A helix that carries greasy side chains beside acidic ones poses a double problem: a binder must cover the hydrocarbon without stranding the carboxylates away from water or a hydrogen-bond partner. The site on this plasmid stabilisation system protein from Neisseriaceae was such a surface, mostly helical, with a short strand and loop at one edge. Every binding outcome and structure described here was computed, and none was measured.

Target sequence: MNILWSNEAEEGLITILAHVADFAGVASAEKYLNEFERLIQLAAANPHMGKAGLIPNTRELFPIRGKYRIVYEIQDDVLWIVALKSTRQLHGE

Starting nanobody sequence: EVQLVESGGGLVQTGDSLRLSCAASGSIALILAMAWFRQAPGKQRELVARVFYSGNTNYADFAKVRFTISRDTAKQTVYLQMSSLRPEDTAVYYCAVRDVLGAYWGQGTQVTVSS

Co-folded model of the target and the binder:
């Protein structure tokens, strides 16, 4: 299954990795990127593995012990990465 | 530190093609995006095209059909292939790079399209 990223998700990735590099170094940012990619590839092979999302027709993955949220949907046999955010960005956290 | 070297600009005629190049060098961390922007006289700088670490691309509406961004990851070089050039494409074209530590800009290369 092909994987495509929304602009919002790409910007989210950049923001997250820049923050990780700032507090934990570039090597940590690279490890986080590798884990995000691994989990997304797994979801491309198993599209229903994610938890049903709050937005209709979306599913969610929670890498790095739940510290991040990847929101995706499947459309026309494509896995669309809709958003990638830190879970700490939510109110009530 | 990232250093950006742009090339490929010049004077061309309406309908011509032109390929811009930008090589990133120096102390480069993890590159997350490379992009081309342009600025015409009296206008604000605007995105032309962007390529992300994943290989995914993003184009401004005016560029979607006529321009193609690509990169050579081994050379840390980004390209902009411009086709069917029009006088309104006349601008200074800037290379931009985002790595995990910051954002960097080239000096710009002039593209002039005569009618």
């Amino acid at each position: 299954m092909n994987i495509l990223w929304s602009n919002e998700a790409e910007e989210g990735l950049i923001t997250i990795l820049a923050h990780v590099a700032d507090f934990a170094g570039v090597a940590s940012a690279e490890k986080y990127l590798n884990e995000f990619e691994r989990l997304i590839q797994l979801a491309a092979a198993n599209p229903h593995m994610g938890k049903a999302g709050l937005i209709p027709n979306t599913r969610e993955l929670f890498p790095i012990r739940g510290k991040y949220r990847i929101v995706y949907e499947i459309q026309d046999d494509v896995l669309w990465i809709v958003a990638l955010k830190s879970t700490r960005q939510l109110h009530g956290e | 530190e990232v250093q950006l070297v742009e090339s490929g600009g010049g004077l061309v005629q309406t309908g011509d093609s032109l390929r811009l190049s930008c090589a990133a060098s120096g102390s480069i961390a993890l590159i997350l995006a490379m992009a081309w922007f342009r600025q015409a006289p009296g206008k604000q700088r605007e995105l032309v095209a962007r390529v992300f670490y994943s290989g995914n691309t993003n184009y401004a509406d005016f560029a979607k059909v006529r321009f193609t961004i690509s990169r050579d990851t081994a050379k840390q070089t980004v390209y902009l292939q411009m086709s069917s050039l029009r006088p309104e494409d006349t601008a200074v074209y800037y290379c931009a790079v985002r790595d995990v530590l910051g954002a960097y800009w080239g000096q710009g290369t002039q593209v002039t399209v005569s009618s």

Residues are numbered sequentially along each chain, with no antibody scheme. The starting nanobody used CDR1 (Ala29, Leu30, Leu32) and CDR3 (Arg98, Val100, Leu101) to cover the target's Ile14, Leu17, Ala21, Val26 and Leu33. Its CDR2 (positions 50 to 58) mainly faced the target's Trp5, Asn7, Glu10 and Glu11. Each trial made swaps in the binder and was judged against the template, the best design up to that point.

Trial 1 made Leu32Val + Asn56His. Leu32 had rested against target Ile14 and Leu17, while Asn56 had hydrogen-bonded to the backbone of target Trp5 and touched Glu10. The pair was classified as affinity-reducing in the prediction and was dropped. His56 kept those contacts and added a bond to target Asn7, but the shorter Val32 no longer reached Leu17, the likelier source of the loss.

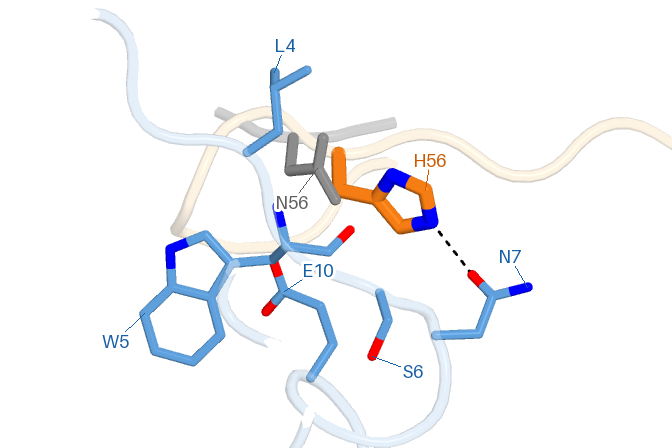
Asn56His beside target Trp5, Asn7 and Glu10, with the old side chain gray, the new one orange and target residues blue. Each close-up shows one of several predicted models, with close polar atoms joined by dashes; the text counts only contacts that most of the models share.

Trial 2 made Phe52Tyr + Asn56Leu. Phe52 had lain against target Glu10 and Ile14, and Asn56 had held the Trp5 backbone. This variant's predicted binding was stronger, and it became the template. Tyr52 kept the ring contacts and hydrogen-bonded to target Glu11, a plausible benefit of its hydroxyl. Leu56 gave up the backbone bond and lay along target Ser6, Asn7 and Glu10. Elsewhere, binder Asn58 bonded to Asn7, and the salt bridge with Glu11 passed from binder Arg50 to Arg98.

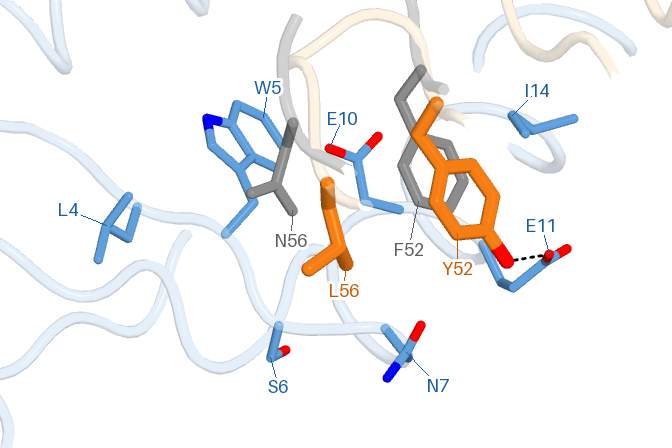
Phe52Tyr + Asn56Leu among target Trp5, Ser6, Asn7, Glu10, Glu11 and Ile14.

Trial 3 made Tyr52Lys + Tyr53Arg. Tyr52 had spanned target Glu10, Glu11 and Ile14, while Tyr53 had touched target Leu33 and bonded to Glu37. According to the prediction, the binder became far worse at holding the target, and no reliable pose emerged. Positive charge apparently could not make up for losing the rings, even among glutamates.

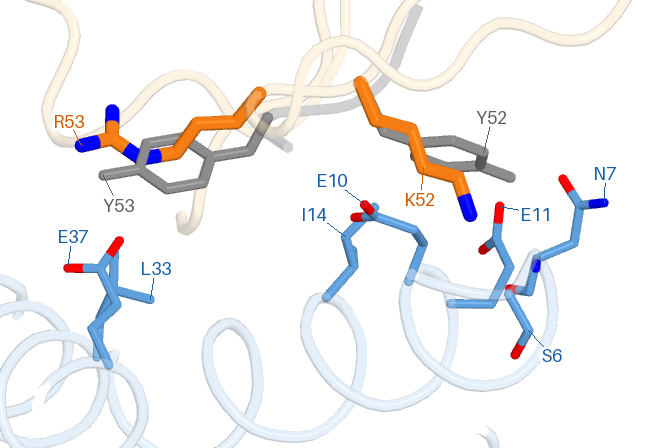
Tyr52Lys + Tyr53Arg, overlaid on the template's pose, near target Glu10, Glu11, Ile14, Leu33 and Glu37.

Trial 4 made Arg50Asn + Arg98Tyr. Arg50 had lacked a steady contact, whereas Arg98 had paired with target Glu11 and leaned on Ile14. In the structural model, binding decreased sharply and the binder's placement was uncertain. Removing two positive charges opposite an acidic surface may have been costly.

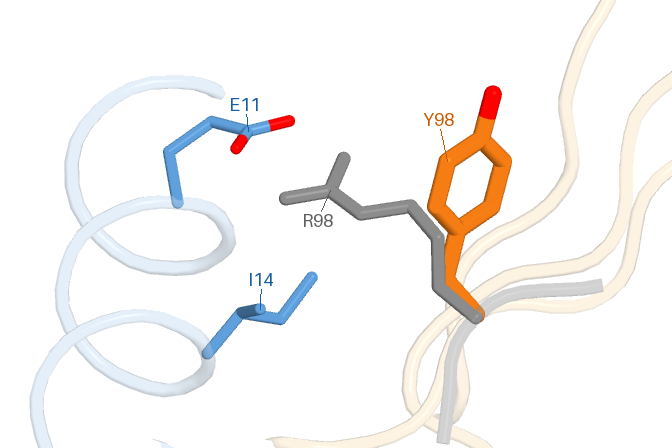
Arg98Tyr, overlaid on the template's pose, near target Glu11 and Ile14.

Trial 5 made Arg50Pro + Tyr53Asp + Ser54Pro. Arg50 had made no lasting contact, Tyr53 had met target Leu33 and Glu37, and Ser54 had touched target Trp5 and bonded to Glu10. The computed classification was strongly affinity-reducing, with no trustworthy complex. The prolines could have distorted CDR2, and the aspartate could have repelled Glu37.

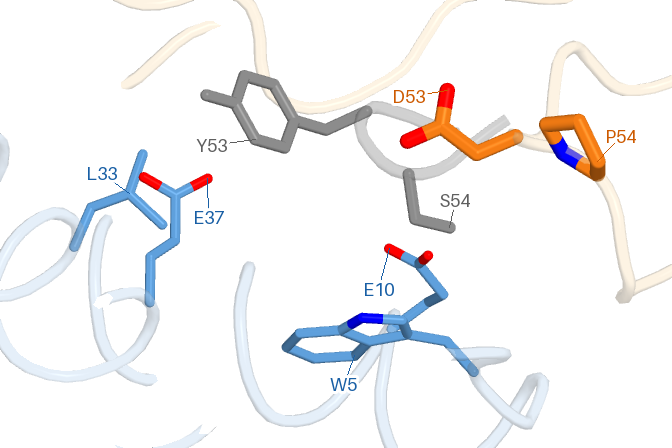
Tyr53Asp + Ser54Pro, overlaid on the template's pose, near target Trp5, Glu10, Leu33 and Glu37.

Trial 6 made Leu30His + Arg50Thr. Leu30 had sat against target Leu33, while Arg50 had no regular partner. This variant's modelled binding was far weaker, and its position was unresolved. A polar ring may be a poor replacement in a leucine-to-leucine contact, though the lost arginine could also have mattered.

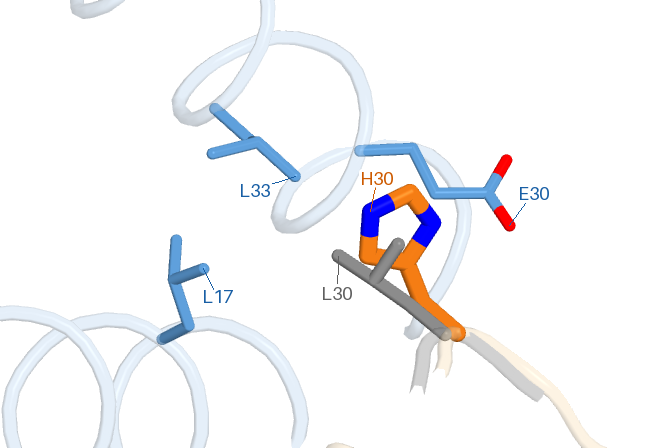
Leu30His near target Leu17, Glu30 and Leu33.

Trial 7 made Ser54Asp + Arg98His. Ser54 had bonded to target Glu10, and Arg98 had formed the salt bridge with target Glu11. The binder was predicted to hold the target much less well and could not be placed with confidence. Both swaps made it more negative opposite the glutamates, suggesting an electrostatic penalty.

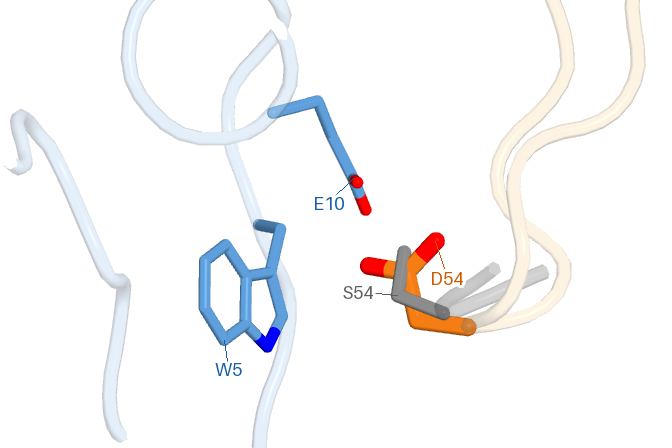
Ser54Asp, overlaid on the template's pose, near target Trp5 and Glu10.

Trial 8 made Leu56Lys + Arg98Tyr. Leu56 had lined target Ser6, Asn7 and Glu10, and Arg98 had met target Glu11 and Ile14. According to the model, binding fell steeply, leaving no dependable pose. Net charge was unchanged, so the location of the charge or the fit of the side chains probably mattered.

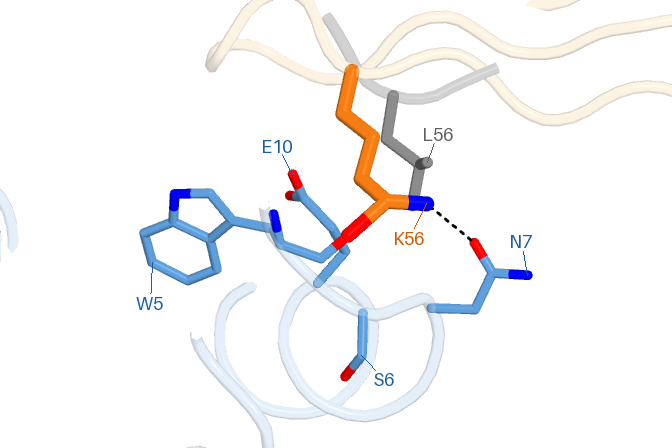
Leu56Lys near target Trp5, Ser6, Asn7 and Glu10.

Trial 9 made Leu30Pro + Leu56Pro. Leu30 had touched target Leu33, and Leu56 the stretch around target Asn7. The prediction classed the pair as severely affinity-reducing and gave no credible arrangement. Proline restricts the backbone and removes its NH, so either loop may have lost its shape.

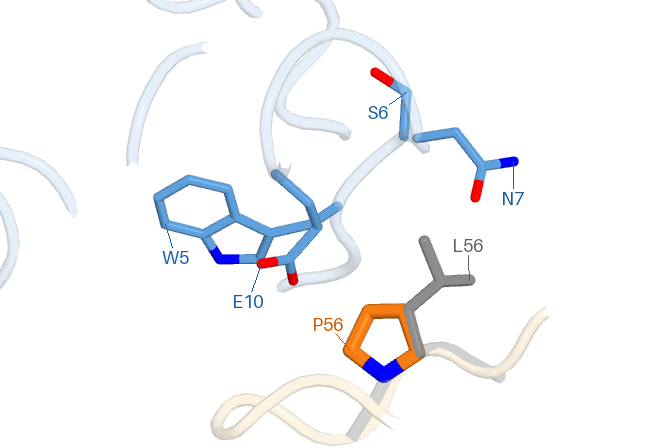
Leu56Pro, overlaid on the template's pose, near target Trp5, Ser6, Asn7 and Glu10.

Trial 10 made Ala29Lys + Ser54Arg. Ala29 had touched target Val26, and Ser54 had met target Trp5 and Glu10. Predicted binding was far weaker than the template's. Lys29 still reached Val26, but Arg54 left both old partners for a salt bridge with target Glu37, and binder Asn58 lost its bond to Asn7. The new ion pair seemingly did not repay what was given up.

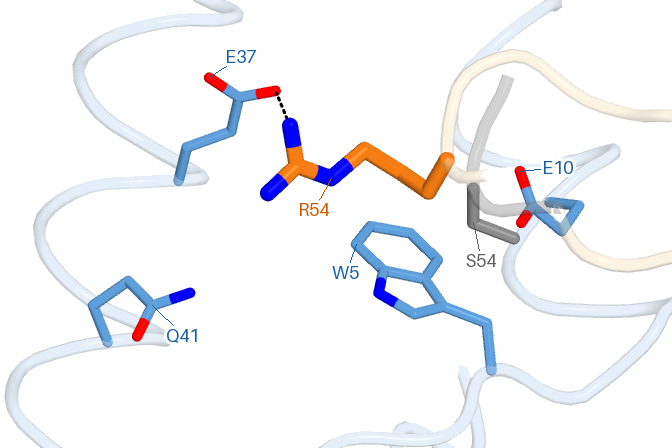
Ser54Arg among target Trp5, Glu10, Glu37 and Gln41.

Trial 11 made Ala29Gln + Tyr53His. Ala29 had met target Val26, and Tyr53 target Leu33 and Glu37. The prediction made this binder better at holding the target, so it became the template. Gln29 stayed against Val26, while binder Leu56 lost touch with target Glu10. His53 left Leu33 for target Trp5 and Leu13 and hydrogen-bonded to both Glu10 and Glu37. An imidazole, with a nitrogen on each side of its ring, plausibly suited that gap between acids, although Gln29 may have contributed.

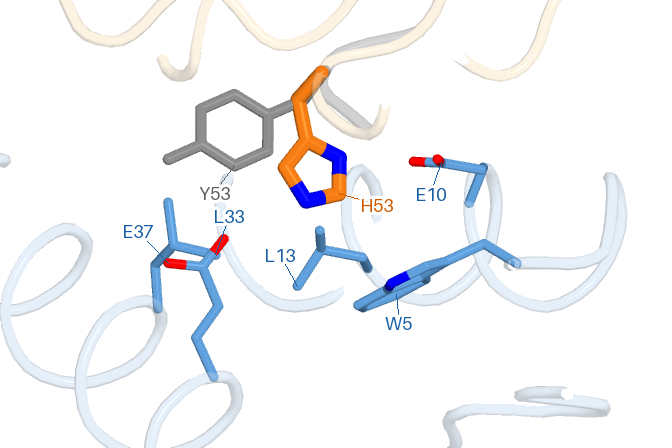
Tyr53His among target Trp5, Glu10, Leu13, Leu33 and Glu37.

Trial 12 made Leu30Tyr + Arg50Gln + Leu56Gly. Leu30 had contacted target Glu30 and Leu33, Arg50 had grazed target Asn7, and Leu56 had rested against it. Modelled binding decreased greatly. Tyr30 kept only Glu30, and Gln50 and Gly56 made faint contact. Binder His53 also lost target Leu13, and Asn58 its bond to Asn7, suggesting a generally looser fit.

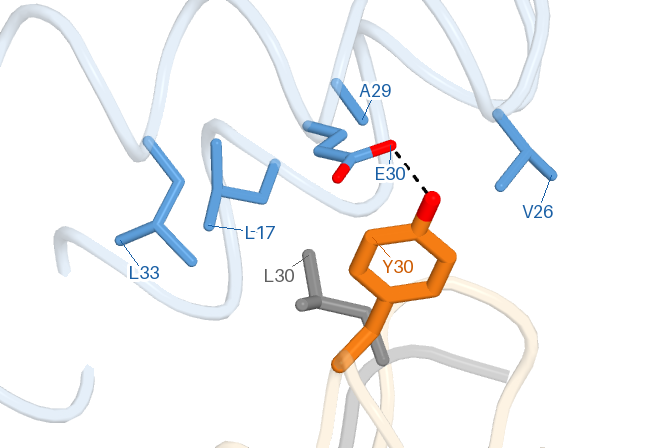
Leu30Tyr near target Leu17, Val26, Glu30 and Leu33.

Trial 13 made Ser54Phe + Asn58Gln + Arg98Thr. These residues had bonded to target Glu10, Asn7 and Glu11, respectively. The combination was computed to be strongly affinity-reducing, with no settled pose. Each swap disturbed a polar contact, so none could be singled out.

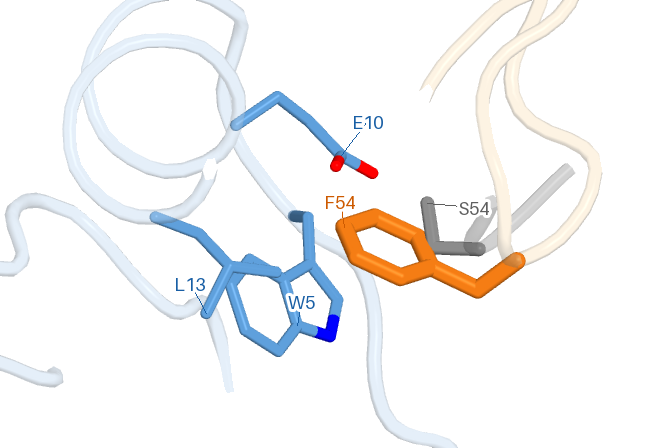
Ser54Phe, overlaid on the template's pose, near target Trp5, Glu10 and Leu13.

Trial 14 made His53Tyr + Ser54His + Leu56Asn. His53 had linked target Glu10 and Glu37, Ser54 had met target Trp5 and Glu10, and Leu56 had touched target Asn7. This variant was predicted to bind more strongly and became the template. His54 took over the link between the glutamates, lay against Trp5 and also bonded to Glu10 through its backbone. Tyr53 returned to target Leu33, and Asn56 bonded to the Trp5 backbone and Asn7. Binder Tyr52 and the Thr57 backbone also engaged Asn7, while Asn58 lost its bond and Arg98 its salt bridge. The gain probably came from satisfying the acids and covering Leu33 at once.

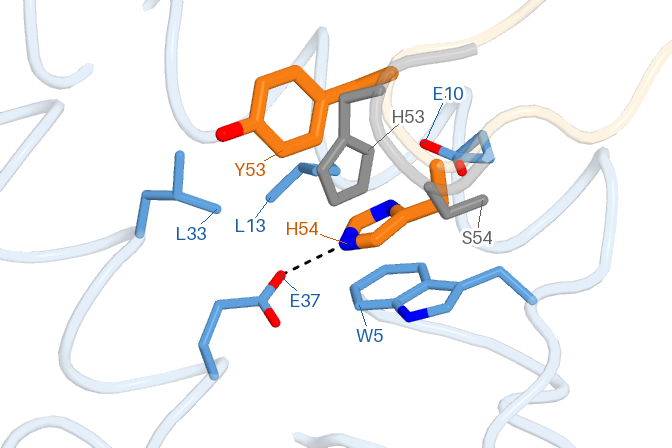
His53Tyr + Ser54His among target Trp5, Glu10, Leu13, Leu33 and Glu37.

Trial 15 made Arg50His + Tyr52Gln. Arg50 had only brushed target Glu11, while Tyr52 had bonded to it and covered target Asn7, Glu10 and Ile14. The binder's predicted hold became far worse. His50 remained marginal, and Gln52 kept the Glu11 bond but lost Asn7 and Ile14. Binder Asn58 replaced Thr57 in bonding to Asn7, and Asn56 left Glu10. The hydrogen bond seemed insufficient without the ring.

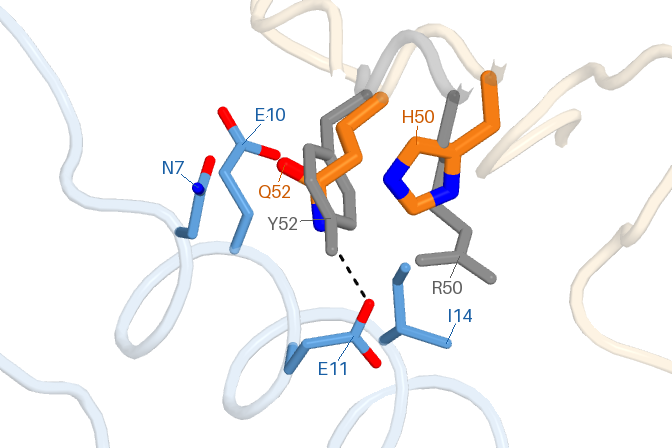
Arg50His + Tyr52Gln near target Asn7, Glu10, Glu11 and Ile14.

Trial 16 made Leu32Ile + Tyr53Met + Thr57Lys. Leu32 had touched target Ile14 and Leu17, Tyr53 had met target Leu33, and the Thr57 backbone had bonded to target Asn7. The model showed a large decrease in binding. Met53 kept Leu33, but Lys57 scarcely reached Asn7 and binder Asn56 lost the Trp5 backbone. Ile32 lost Leu17, as valine had, hinting that branching next to the backbone shortened the reach.

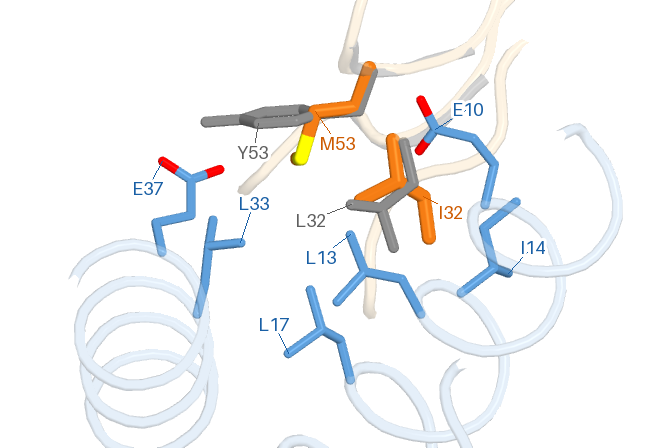
Leu32Ile + Tyr53Met near target Ile14, Leu17 and Leu33.

Trial 17 made Tyr52Glu + Leu101Arg. Tyr52 had lain across target Asn7, Glu10, Glu11 and Ile14, and Leu101 against target Val26. The predicted classification was heavily affinity-reducing, and the complex was ill defined. An acid among acids and a charge against valine were both likely mismatches.

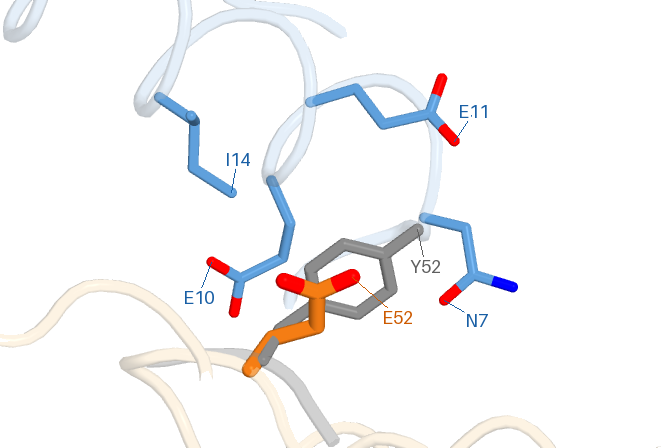
Tyr52Glu near target Asn7, Glu10, Glu11 and Ile14.

Trial 18 made Tyr52Phe + Val100Thr. Tyr52 had bonded to target Glu11, and Val100 had nestled against target Leu17 and Ala21. Computed binding was weaker than the template's. Phe52 kept the ring contacts without the bond, and Thr100 only skimmed the hydrophobic patch. Removing a hydroxyl beside an acid and adding one amid hydrocarbon could each have contributed.

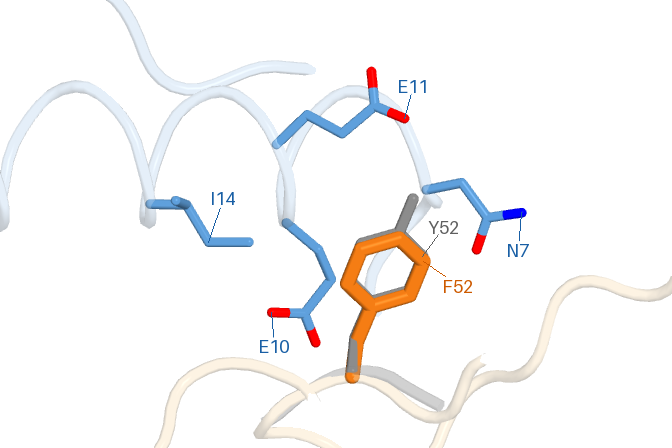
Tyr52Phe near target Asn7, Glu10, Glu11 and Ile14.

Trial 19 made His54Phe + Asn58Lys. His54 had touched target Trp5 and bonded to Glu10 and Glu37, while Asn58 had grazed target Asn7. According to the prediction, the binder held the target far less well. Lys58 remained peripheral, and binder Thr57 lost its bond to Asn7. Phe54 kept the backbone bond and also reached target Leu13 and Leu33, but its ring could not hydrogen-bond to either glutamate. Broader contact probably did not compensate for crowding carboxylates with hydrocarbon.

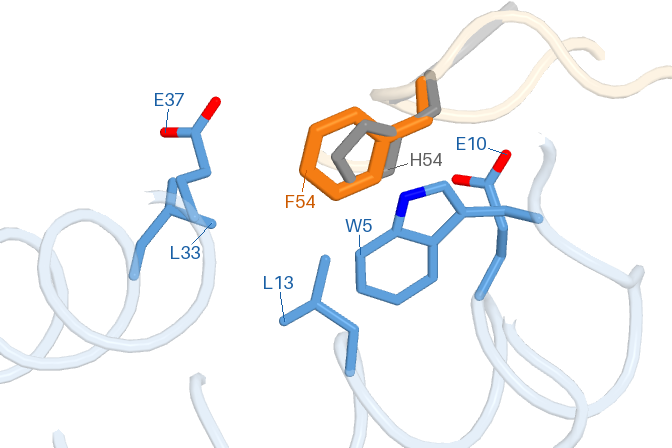
His54Phe among target Trp5, Glu10, Leu13, Leu33 and Glu37.

The best design overall was the template from trial 14, which differed from the start by Ala29Gln + Phe52Tyr + Ser54His. It was predicted to bind far better than the starting nanobody, with a confidently modelled interface.

Final sequence: EVQLVESGGGLVQTGDSLRLSCAASGSIQLILAMAWFRQAPGKQRELVARVYYHGNTNYADFAKVRFTISRDTAKQTVYLQMSSLRPEDTAVYYCAVRDVLGAYWGQGTQVTVSS

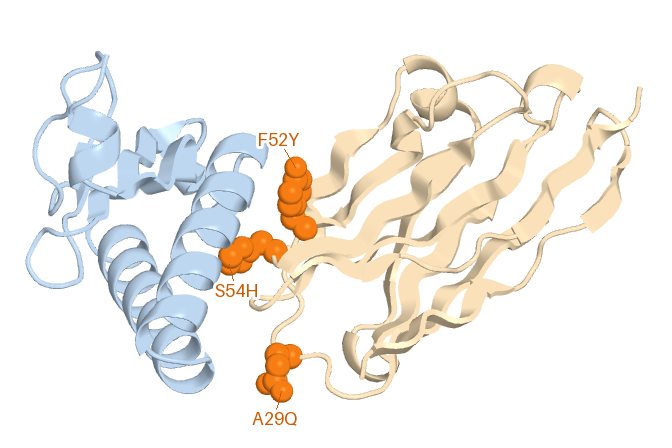
The whole final complex, with the target pale blue, the binder pale orange and the side chains that differ from the start as orange spheres.

Because swaps always came in groups, the preferences at single positions remained inferences. On the target's acidic side, the predictions favored rings that also donate hydrogen bonds: binder Tyr52 covering target Ile14 while bonding to Glu11, and binder His54 linking target Glu10 and Glu37 beside Trp5. Binder Asn56 and the Thr57 backbone secured the edge at target Trp5 and Asn7, although leucine was tolerated at 56.

On the greasy side, they favored hydrophobic cover from binder Leu30 and Tyr53 over target Leu33, Leu32 over Ile14 and Leu17, Val100 over Leu17 and Ala21, and Leu101, alongside Gln29, at Val26. Binder Arg50 and Arg98 were best kept, since every variant replacing either fared far worse, although the final contacts did little to explain this for Arg50. The predictions disfavored prolines in the loops, acids facing the glutamates, polar groups on the hydrophobic patch, valine or isoleucine at binder position 32, and lysine or arginine added in place of a well-fitted neutral side chain.